Q: The target is a SAV-6107-like HEPN domain-containing protein from Pseudonocardiaceae, possibly a single domain of it: MTTTLDHRDHPQDPLSTVPEPALTLLSQAQRGLADAEVDRDAAQRFATSYLAALRAAAALLALRGRPHRANARPMSVWTLLASVAPEMREWAAFFASCSATRASVQAGITRAVTDRSADDLVRQAGQFVELVERAVHGSR

The starting binder is a nanobody, numbered sequentially along its chain: QLQLVESGGGLVQAGGSMRLSCAASGSVDVISDGWHRQAPGKQRELVAAIFYGVPSYDDSVKGRFTISRDNTKNTVYLQMNSLKVEDTAVYYCARYPSDNPGKGYWGQGTQVTVSS

Co-folded model of the target and the binder:
């Protein structure tokens, strides 16, 4: 049996211009939101949805480039996002404003989260992830 | 529609105290209130925020600044103690509505100048 193949390269996939780390982070953010929507633990829903927002922000940073200086003071993802994506500045400020609540949850202090604040963050992270999805896929 | 008016800024010596107020006209269910500042030549940065009653602070102001909210006056405060020259900036208040947190309402800003 004889196999003869044309070795020409494949046509370029339109999504090949988006960095793979950005696509991976965005997929992880979408999965995190789905997991948060079915989690009965308010603190876990909050933590999972906040992480989804962080991953979406990191996806934009991966797409647009992130500033980095060896001796610079570390910057939060939200500060970086505001500088790289000025159109997301208000979202960055919002997520920064709930960072103390996230820190409390990570330390096991769950009284800082209610069902209402967790459900609102799931919805708000969902809106933000959708905006990032449009920005990432619309960059073609 | 929500309008925010800052007050309380001015000139203060280092080590001194100052209280900023942010009064809101209008009624919007908000999930987060914040104070931001912009020093000359720098990006606007979050200083303090309240998210569902939980305060948070930038590391540079922890222990010196306190954010609080008086719901009966629809007003958010920033108490600033032990002020330093590097606290000099225009201070802006912001509020984020619960139905669209990506659309924030901002005040016009109030100048705080800390002299040595």
């Amino acid at each position: 049996m004889t196999t003869t193949l044309d070795h020409r390269d494949h046509p370029q996939d339109p999504l090949s211009t988006v960095p793979e780390p950005a696509l991976t982070l965005l997929s992880q953010a979408q999965r995190g939101l789905a997991d948060a929507e079915v989690d009965r633990d308010a603190a876990q829903r909050f933590a999972t949805s906040y992480l989804a927002a962080l991953r979406a922000a990191a996806a934009l940073l991966a797409l647009r480039g992130r500033p980095h200086r060896a001796n610079a003071r570390p910057m939060s993802v939200w500060t970086l996002l505001a500088s790289v994506a000025p159109e997301m500045r208000e979202w960055a400020a919002f997520f920064a404003s709930c960072s103390a609540t996230r820190a409390s949850v990570q330390a096991g202090i769950t009284r800082a989260v209610t069902d209402r604040s967790a459900d609102d963050l799931v919805r708000q992270a969902g809106q933000f992830v959708e905006l990032v999805e449009r920005a990432v896929h619309g960059s073609r | 529609q929500l309008q925010l008016v800052e007050s309380g800024g001015g000139l203060v010596q280092a080590g001194g105290s100052m209280r900023l107020s942010c009064a809101a006209s209008g009624s919007v269910d908000v999930i987060s209130d914040g104070w931001h500042r912009q020093a000359p030549g720098k990006q606007r940065e979050l200083v303090a925020a309240i998210f569902y009653g939980v305060p948070s602070y930038d590391d540079s102001v922890k222990g010196r600044f306190t954010i609080s909210r008086d719901n009966t006056k629809n007003t958010v405060y920033l108490q600033m103690n032990s002020l330093k020259v590097e606290d000099t900036a225009v201070y802006y208040c912001a509020r984020y509505p619960s139905d669209n947190p990506g659309k924030g309402y901002w005040g016009q800003g109030t100048q705080v100048t800390v002299s040595s």

Where do they meet?

A: On a helical surface that includes the target's Phe94, Ser97 and Asp120. All structures and binding effects here are computed estimates, untested by experiment.

Q: The first trial swaps glycine 102 to isoleucine in CDR3, where the glycine grazes the target's Glu90 and Trp91. Does that leave binding intact?

A: No, predicted binding is badly impaired. No reliable pose emerges; perhaps the loop needs glycine's small size or flexibility.

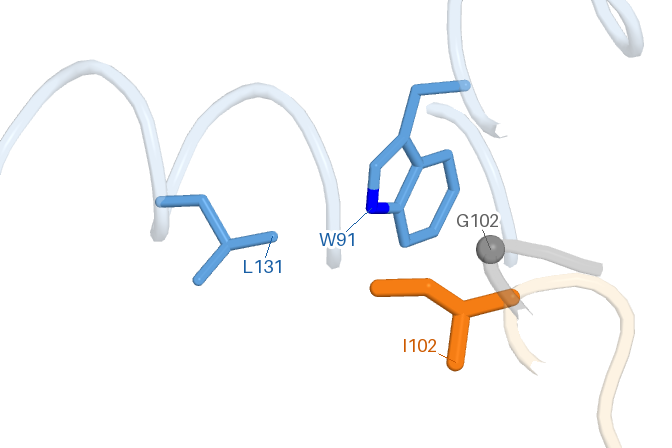
Glycine 102 to isoleucine, with the old residue gray, the new one orange, and the target's Trp91 and Leu131 blue. The close-ups each come from a single predicted structure, whose polar contacts are dashed; the text goes by what most predictions agree on, which may be fewer bonds.

Q: What is the net effect of swapping glycine 104 to lysine? This CDR3 glycine just brushes the target's Glu90.

A: A large predicted loss, with no dependable pose. Lysine could complement Glu90's charge, but its long side chain may not fit.

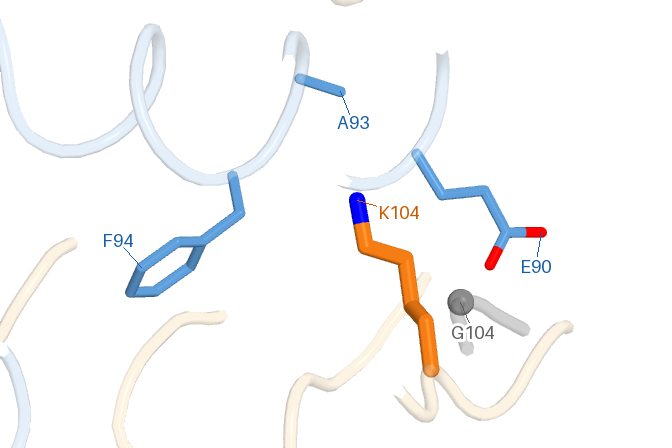
Glycine 104 to lysine, with the target's Glu90, Ala93 and Phe94.

Q: In CDR1, Ile31 rests against the target's Phe94. Does isoleucine 31 to threonine sacrifice binding strength?

A: No, predicted strength improves, and this becomes the baseline. Thr31 keeps that contact, while the binder's Ser98 and Asp99 gain backbone hydrogen bonds to the target's Gln124 and Gln127, respectively. A smaller, more polar residue may let CDR3 settle closer.

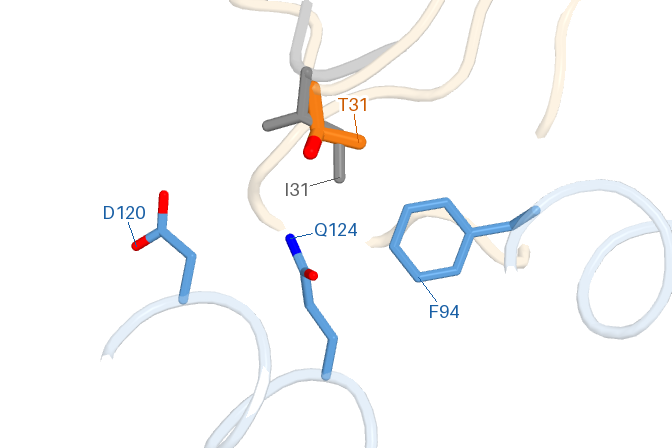
Isoleucine 31 to threonine, with the target's Phe94, Asp120 and Gln124.

Q: What is the impact of serine 56 to leucine in CDR2 with aspartate 99 to glycine in CDR3? The serine skims the target's Ser97 and Ala100, and the aspartate has that bond to Gln127.

A: Predicted strength falls sharply, with no credible pose. Leucine might crowd the helix or glycine loosen the loop, but the two can't be separated.

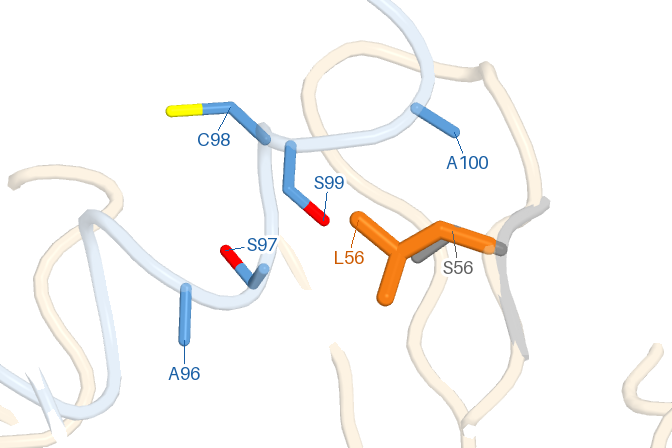
Serine 56 to leucine, overlaid on the earlier pose, with the target's Ala96 through Ala100.

Q: Is binding better or worse with threonine 31 to lysine plus serine 56 to arginine? The threonine sits against the target's Phe94, the serine lightly against its Ser97 and Ala100.

A: Much worse, by prediction, and the binder can't be placed reliably. Either long, charged side chain may be too big for its spot.

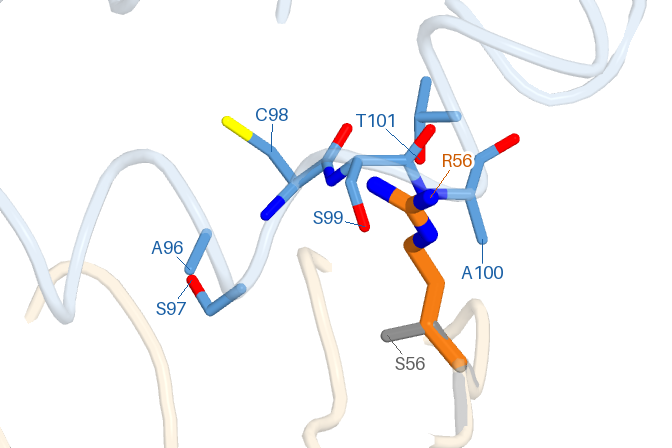
Serine 56 to arginine, overlaid on the earlier pose, with the target's Ala96 through Thr101.

Q: Tell me what threonine 31 to leucine, at that same contact with the target's Phe94, does to affinity.

A: It greatly lowers predicted affinity, leaving no trustworthy pose. Threonine and isoleucine both branch next to the backbone and leucine doesn't, so shape may matter more than hydrophobicity.

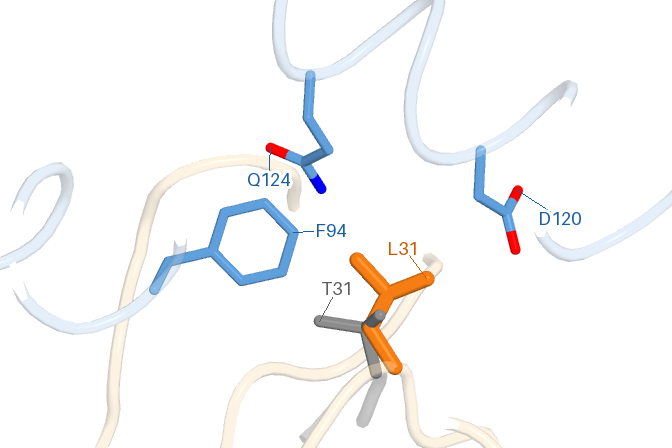
Threonine 31 to leucine, with the target's Phe94, Asp120 and Gln124.

Q: Does glycine 104 to asparagine, at the light contact with the target's Glu90, leave binding intact?

A: No, modelled binding suffers severely. Without a reliable pose the cause is uncertain, though even a medium-sized side chain may crowd this position.

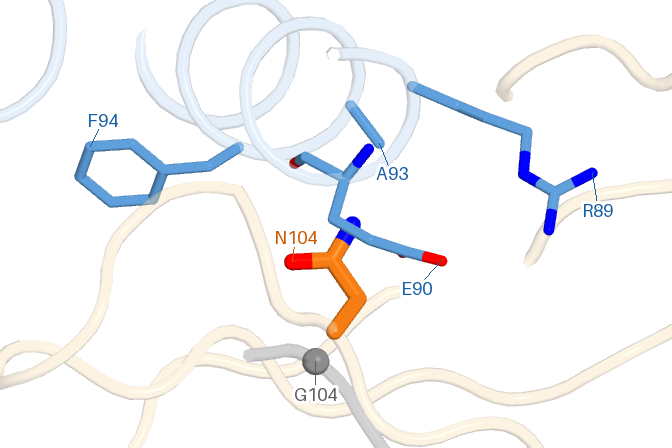
Glycine 104 to asparagine, overlaid on the earlier pose, with the target's Arg89, Glu90, Ala93 and Phe94.

Q: Ser32 in CDR1 hydrogen-bonds to the target's Ser97. What is the net effect of serine 32 to methionine?

A: A large computed loss. The binder shifts, leaving Met32 in faint contact with the target's Arg66, Met75 and Leu80. CDR3 loses Tyr96's packing against the target's Phe94 and the backbone bonds to Gln124 and Gln127. A small hydrogen-bonding residue here probably helps seat the binder.

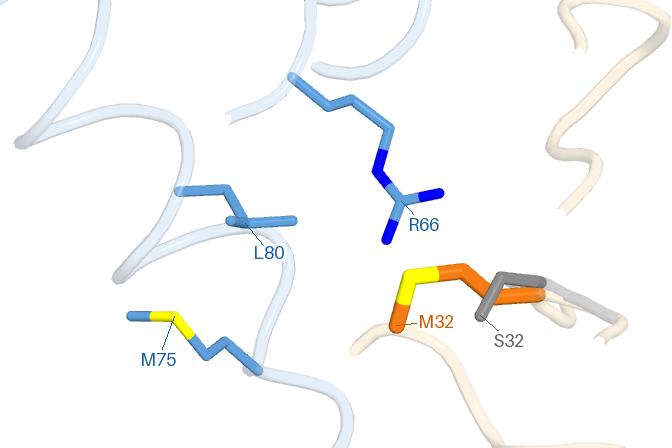
Serine 32 to methionine, with the old binder overlaid on the variant's pose beside the target's Arg66, Met75 and Leu80.

Q: Does serine 98 to arginine sacrifice strength? This CDR3 serine makes a backbone hydrogen bond to the target's Gln124.

A: No, predicted strength improves, so Arg98 joins Thr31 in the baseline. It keeps the bond, lies against the target's Asp120 and forms a salt bridge with it. That apparently outweighs repulsion from the target's nearby Arg116 and Arg123.

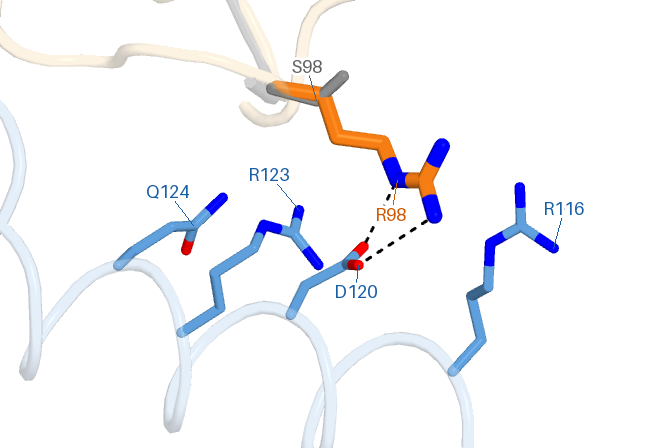
Serine 98 to arginine, with the target's Arg116, Asp120, Arg123 and Gln124.

Q: Identify the impact of phenylalanine 51 to tyrosine with proline 101 to valine. Phe51 in CDR2 nestles among the target's Phe46, Phe94, Cys98 and Thr101; Pro101 in CDR3 meets the target's Trp91, Phe94 and Gln124.

A: Expected strength drops steeply, with no convincing pose. Burying a hydroxyl or losing proline's rigidity could be costly; this pair alone can't say which.

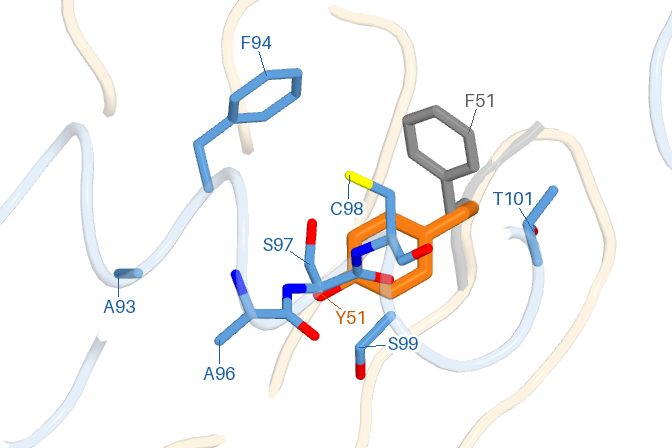
Phenylalanine 51 to tyrosine, overlaid on the earlier pose, with target residues including Phe94, Cys98 and Thr101.

Q: Is binding better or worse with glycine 102 to phenylalanine, where glycine hardly reaches the target's Glu90 and Trp91?

A: Far worse in the model, although Phe102 packs against Trp91 and the binder's Gln43 gains contact with the target's Ser83. Those contacts don't explain the loss. As with isoleucine, the loop may be strained without glycine.

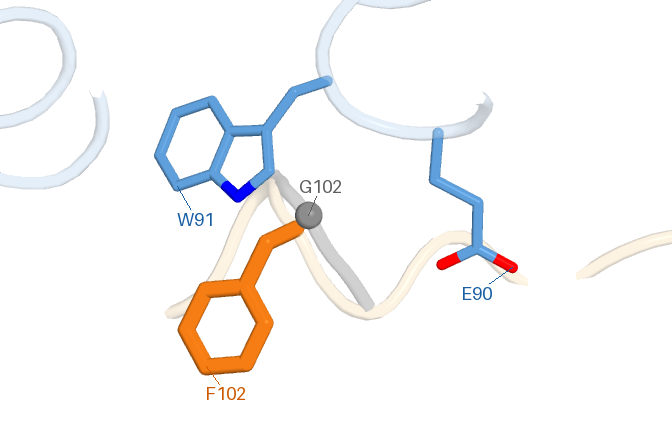
Glycine 102 to phenylalanine, with the target's Glu90 and Trp91.

Q: With Arg98 in the baseline, what does glycine 104 to asparagine do to affinity? The glycine still grazes the target's Glu90.

A: Predicted affinity again falls a long way, with no dependable pose. The added salt bridge seems unable to compensate.

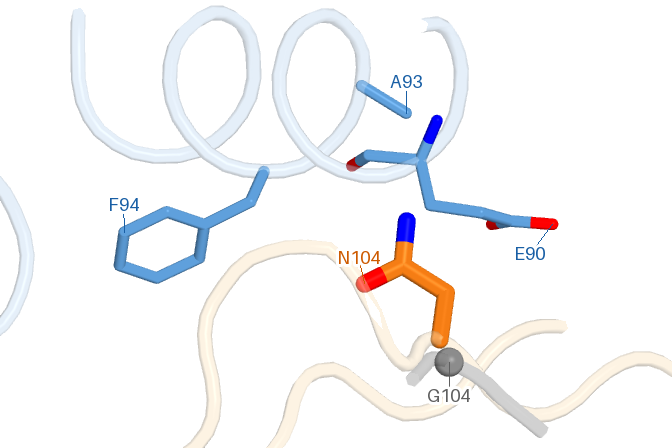
Glycine 104 to asparagine, overlaid on the earlier pose, with the target's Glu90, Ala93 and Phe94.

Q: Does tyrosine 96 to valine with arginine 98 to glutamine leave binding intact? In CDR3, the tyrosine covers the target's Ala93 and Phe94, and the arginine pairs with its Asp120.

A: No, predicted binding is greatly weakened, and no reliable pose remains. Valine's shorter reach and glutamine's lack of charge could each contribute.

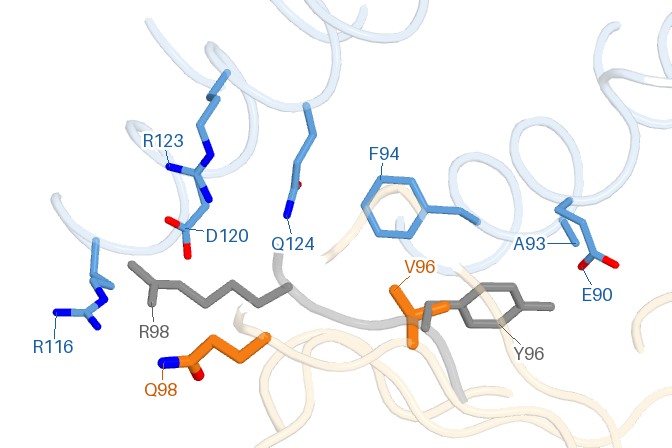
Tyrosine 96 to valine and arginine 98 to glutamine, overlaid on the earlier pose, with target residues including Ala93, Phe94 and Asp120.

Q: What is the net effect of tyrosine 96 to tryptophan alone, on that same patch of the target?

A: A predicted loss. Tryptophan still touches the target's Ala93 and Phe94, so the contacts give no clear reason; the larger ring finds no new partner.

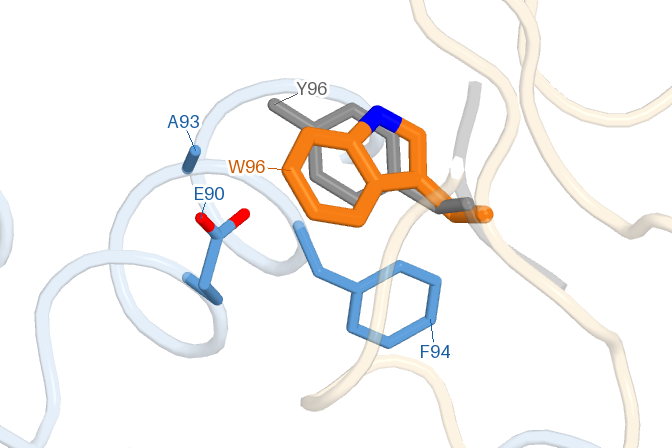
Tyrosine 96 to tryptophan, with the target's Glu90, Ala93 and Phe94.

Q: Does serine 56 to alanine with arginine 98 to serine sacrifice strength? Ser56 currently rests on the target's Ala100, and Arg98 bridges to its Asp120.

A: Yes, a great deal of predicted strength. Ala56 keeps its contact, Ser98 makes backbone bonds to the target's Arg123 and Gln124, and the binder's Tyr52 gains contact with the target's Arg116. Losing the salt bridge probably hurts, given the earlier single swap, but alanine may too.

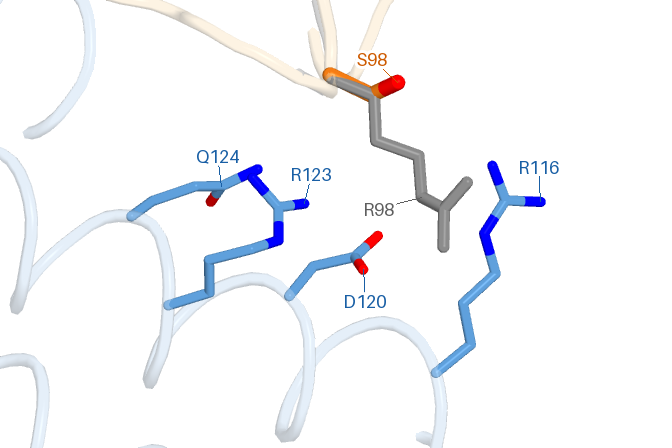
Arginine 98 to serine, with the target's Arg116, Asp120, Arg123 and Gln124.

Q: What is the impact of phenylalanine 51 to tyrosine by itself, among the target's Phe46, Phe94, Cys98 and Thr101?

A: Predicted strength is about the same, and the baseline keeps Phe51. Tyrosine holds the same partners, though the binder's Tyr52 and Ser56 lose their packing against the target's Asp120 and Ala100. The hydroxyl seems tolerated, which implicates proline 101 to valine, alone or in combination, in the earlier loss.

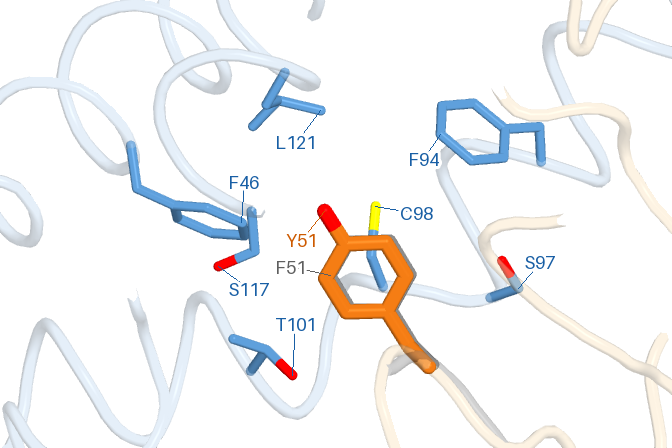
Phenylalanine 51 to tyrosine, with target residues including Phe46, Phe94, Cys98 and Thr101.

Q: Is binding better or worse with tyrosine 52 to asparagine plus arginine 98 to leucine? The CDR2 tyrosine lies against the target's Ser117 and Asp120 and hydrogen-bonds to the latter, which is also the arginine's partner.

A: Much worse, by prediction, with no credible pose. Both swaps remove a polar partner of Asp120, a plausible cause, though neither is isolated.

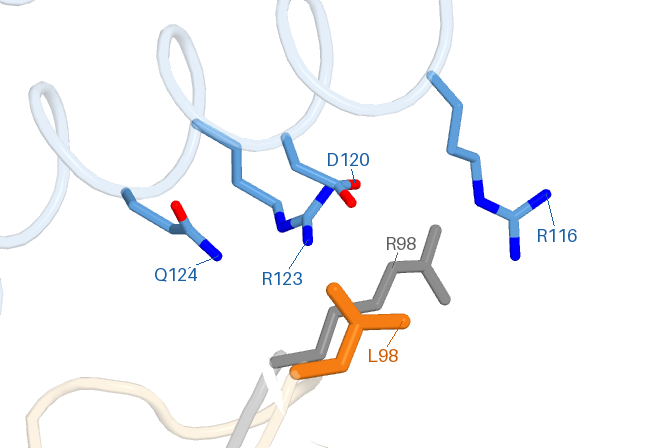
Arginine 98 to leucine, overlaid on the earlier pose, with the target's Arg116, Asp120, Arg123 and Gln124.

Q: Tell me what tyrosine 96 to arginine with glycine 104 to alanine does to affinity. The tyrosine contacts the target's Ala93 and Phe94, and the glycine brushes its Glu90.

A: It raises predicted affinity, and both swaps enter the baseline. Arg96 still lies against Phe94, forms a salt bridge with Glu90 and hydrogen-bonds to Glu90's backbone, while Ala104 only grazes that residue. The binder's Thr31 picks up packing against the target's Phe94 and a hydrogen bond to its Gln124, and the binder's Val54 takes over from Ser56 in packing against the target's Ala100. The new charge pair may drive the gain, but neither swap is tried alone.

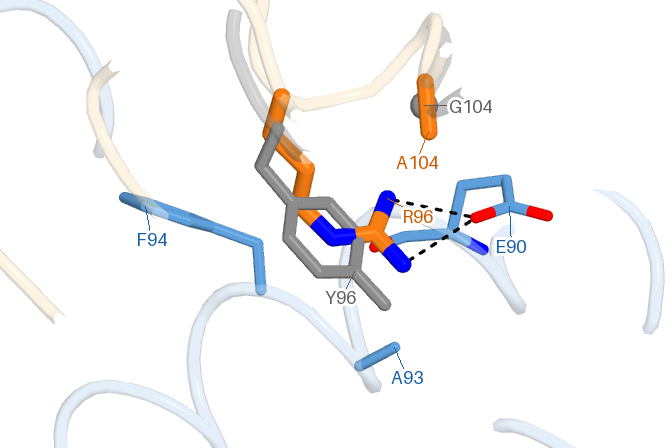
Tyrosine 96 to arginine and glycine 104 to alanine, with the target's Glu90, Ala93 and Phe94.

Q: Which design ranks best overall?

A: That one, carrying Thr31, Arg96, Arg98 and Ala104. It has a confidently modelled interface and is predicted to bind far better than the start: QLQLVESGGGLVQAGGSMRLSCAASGSVDVTSDGWHRQAPGKQRELVAAIFYGVPSYDDSVKGRFTISRDNTKNTVYLQMNSLKVEDTAVYYCARRPRDNPGKAYWGQGTQVTVSS

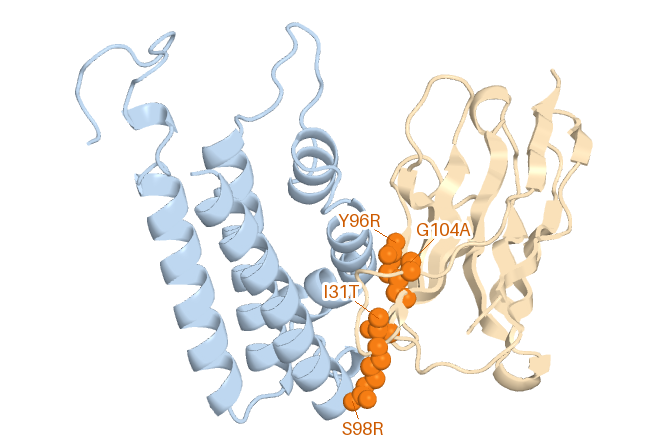
The whole final complex, with the target pale blue, the binder pale orange, and side chains that differ from the start as orange spheres.

Q: So what does this target want from a binder?

A: The predictions favor a hydrophobic center flanked by charge pairs. Around the target's Phe94, the binder supplies phenylalanine or tyrosine at 51, proline at 101 and a compact threonine at 31. On the flanks, the binder's Arg96 pairs with the target's Glu90, while its Arg98 and Tyr52 share the target's Asp120. Backbone hydrogen bonds tie CDR3 to the target's Arg123, Gln124 and Gln127.

They also favor small binder residues: serines at 32 and 56 to hydrogen-bond around the target's Ser97, glycine at 102, and glycine or alanine at 104, with alanine seen only alongside Arg96. They argue against bulk at those positions, leucine at 31, tryptophan at 96, and giving up the positive charge at 98.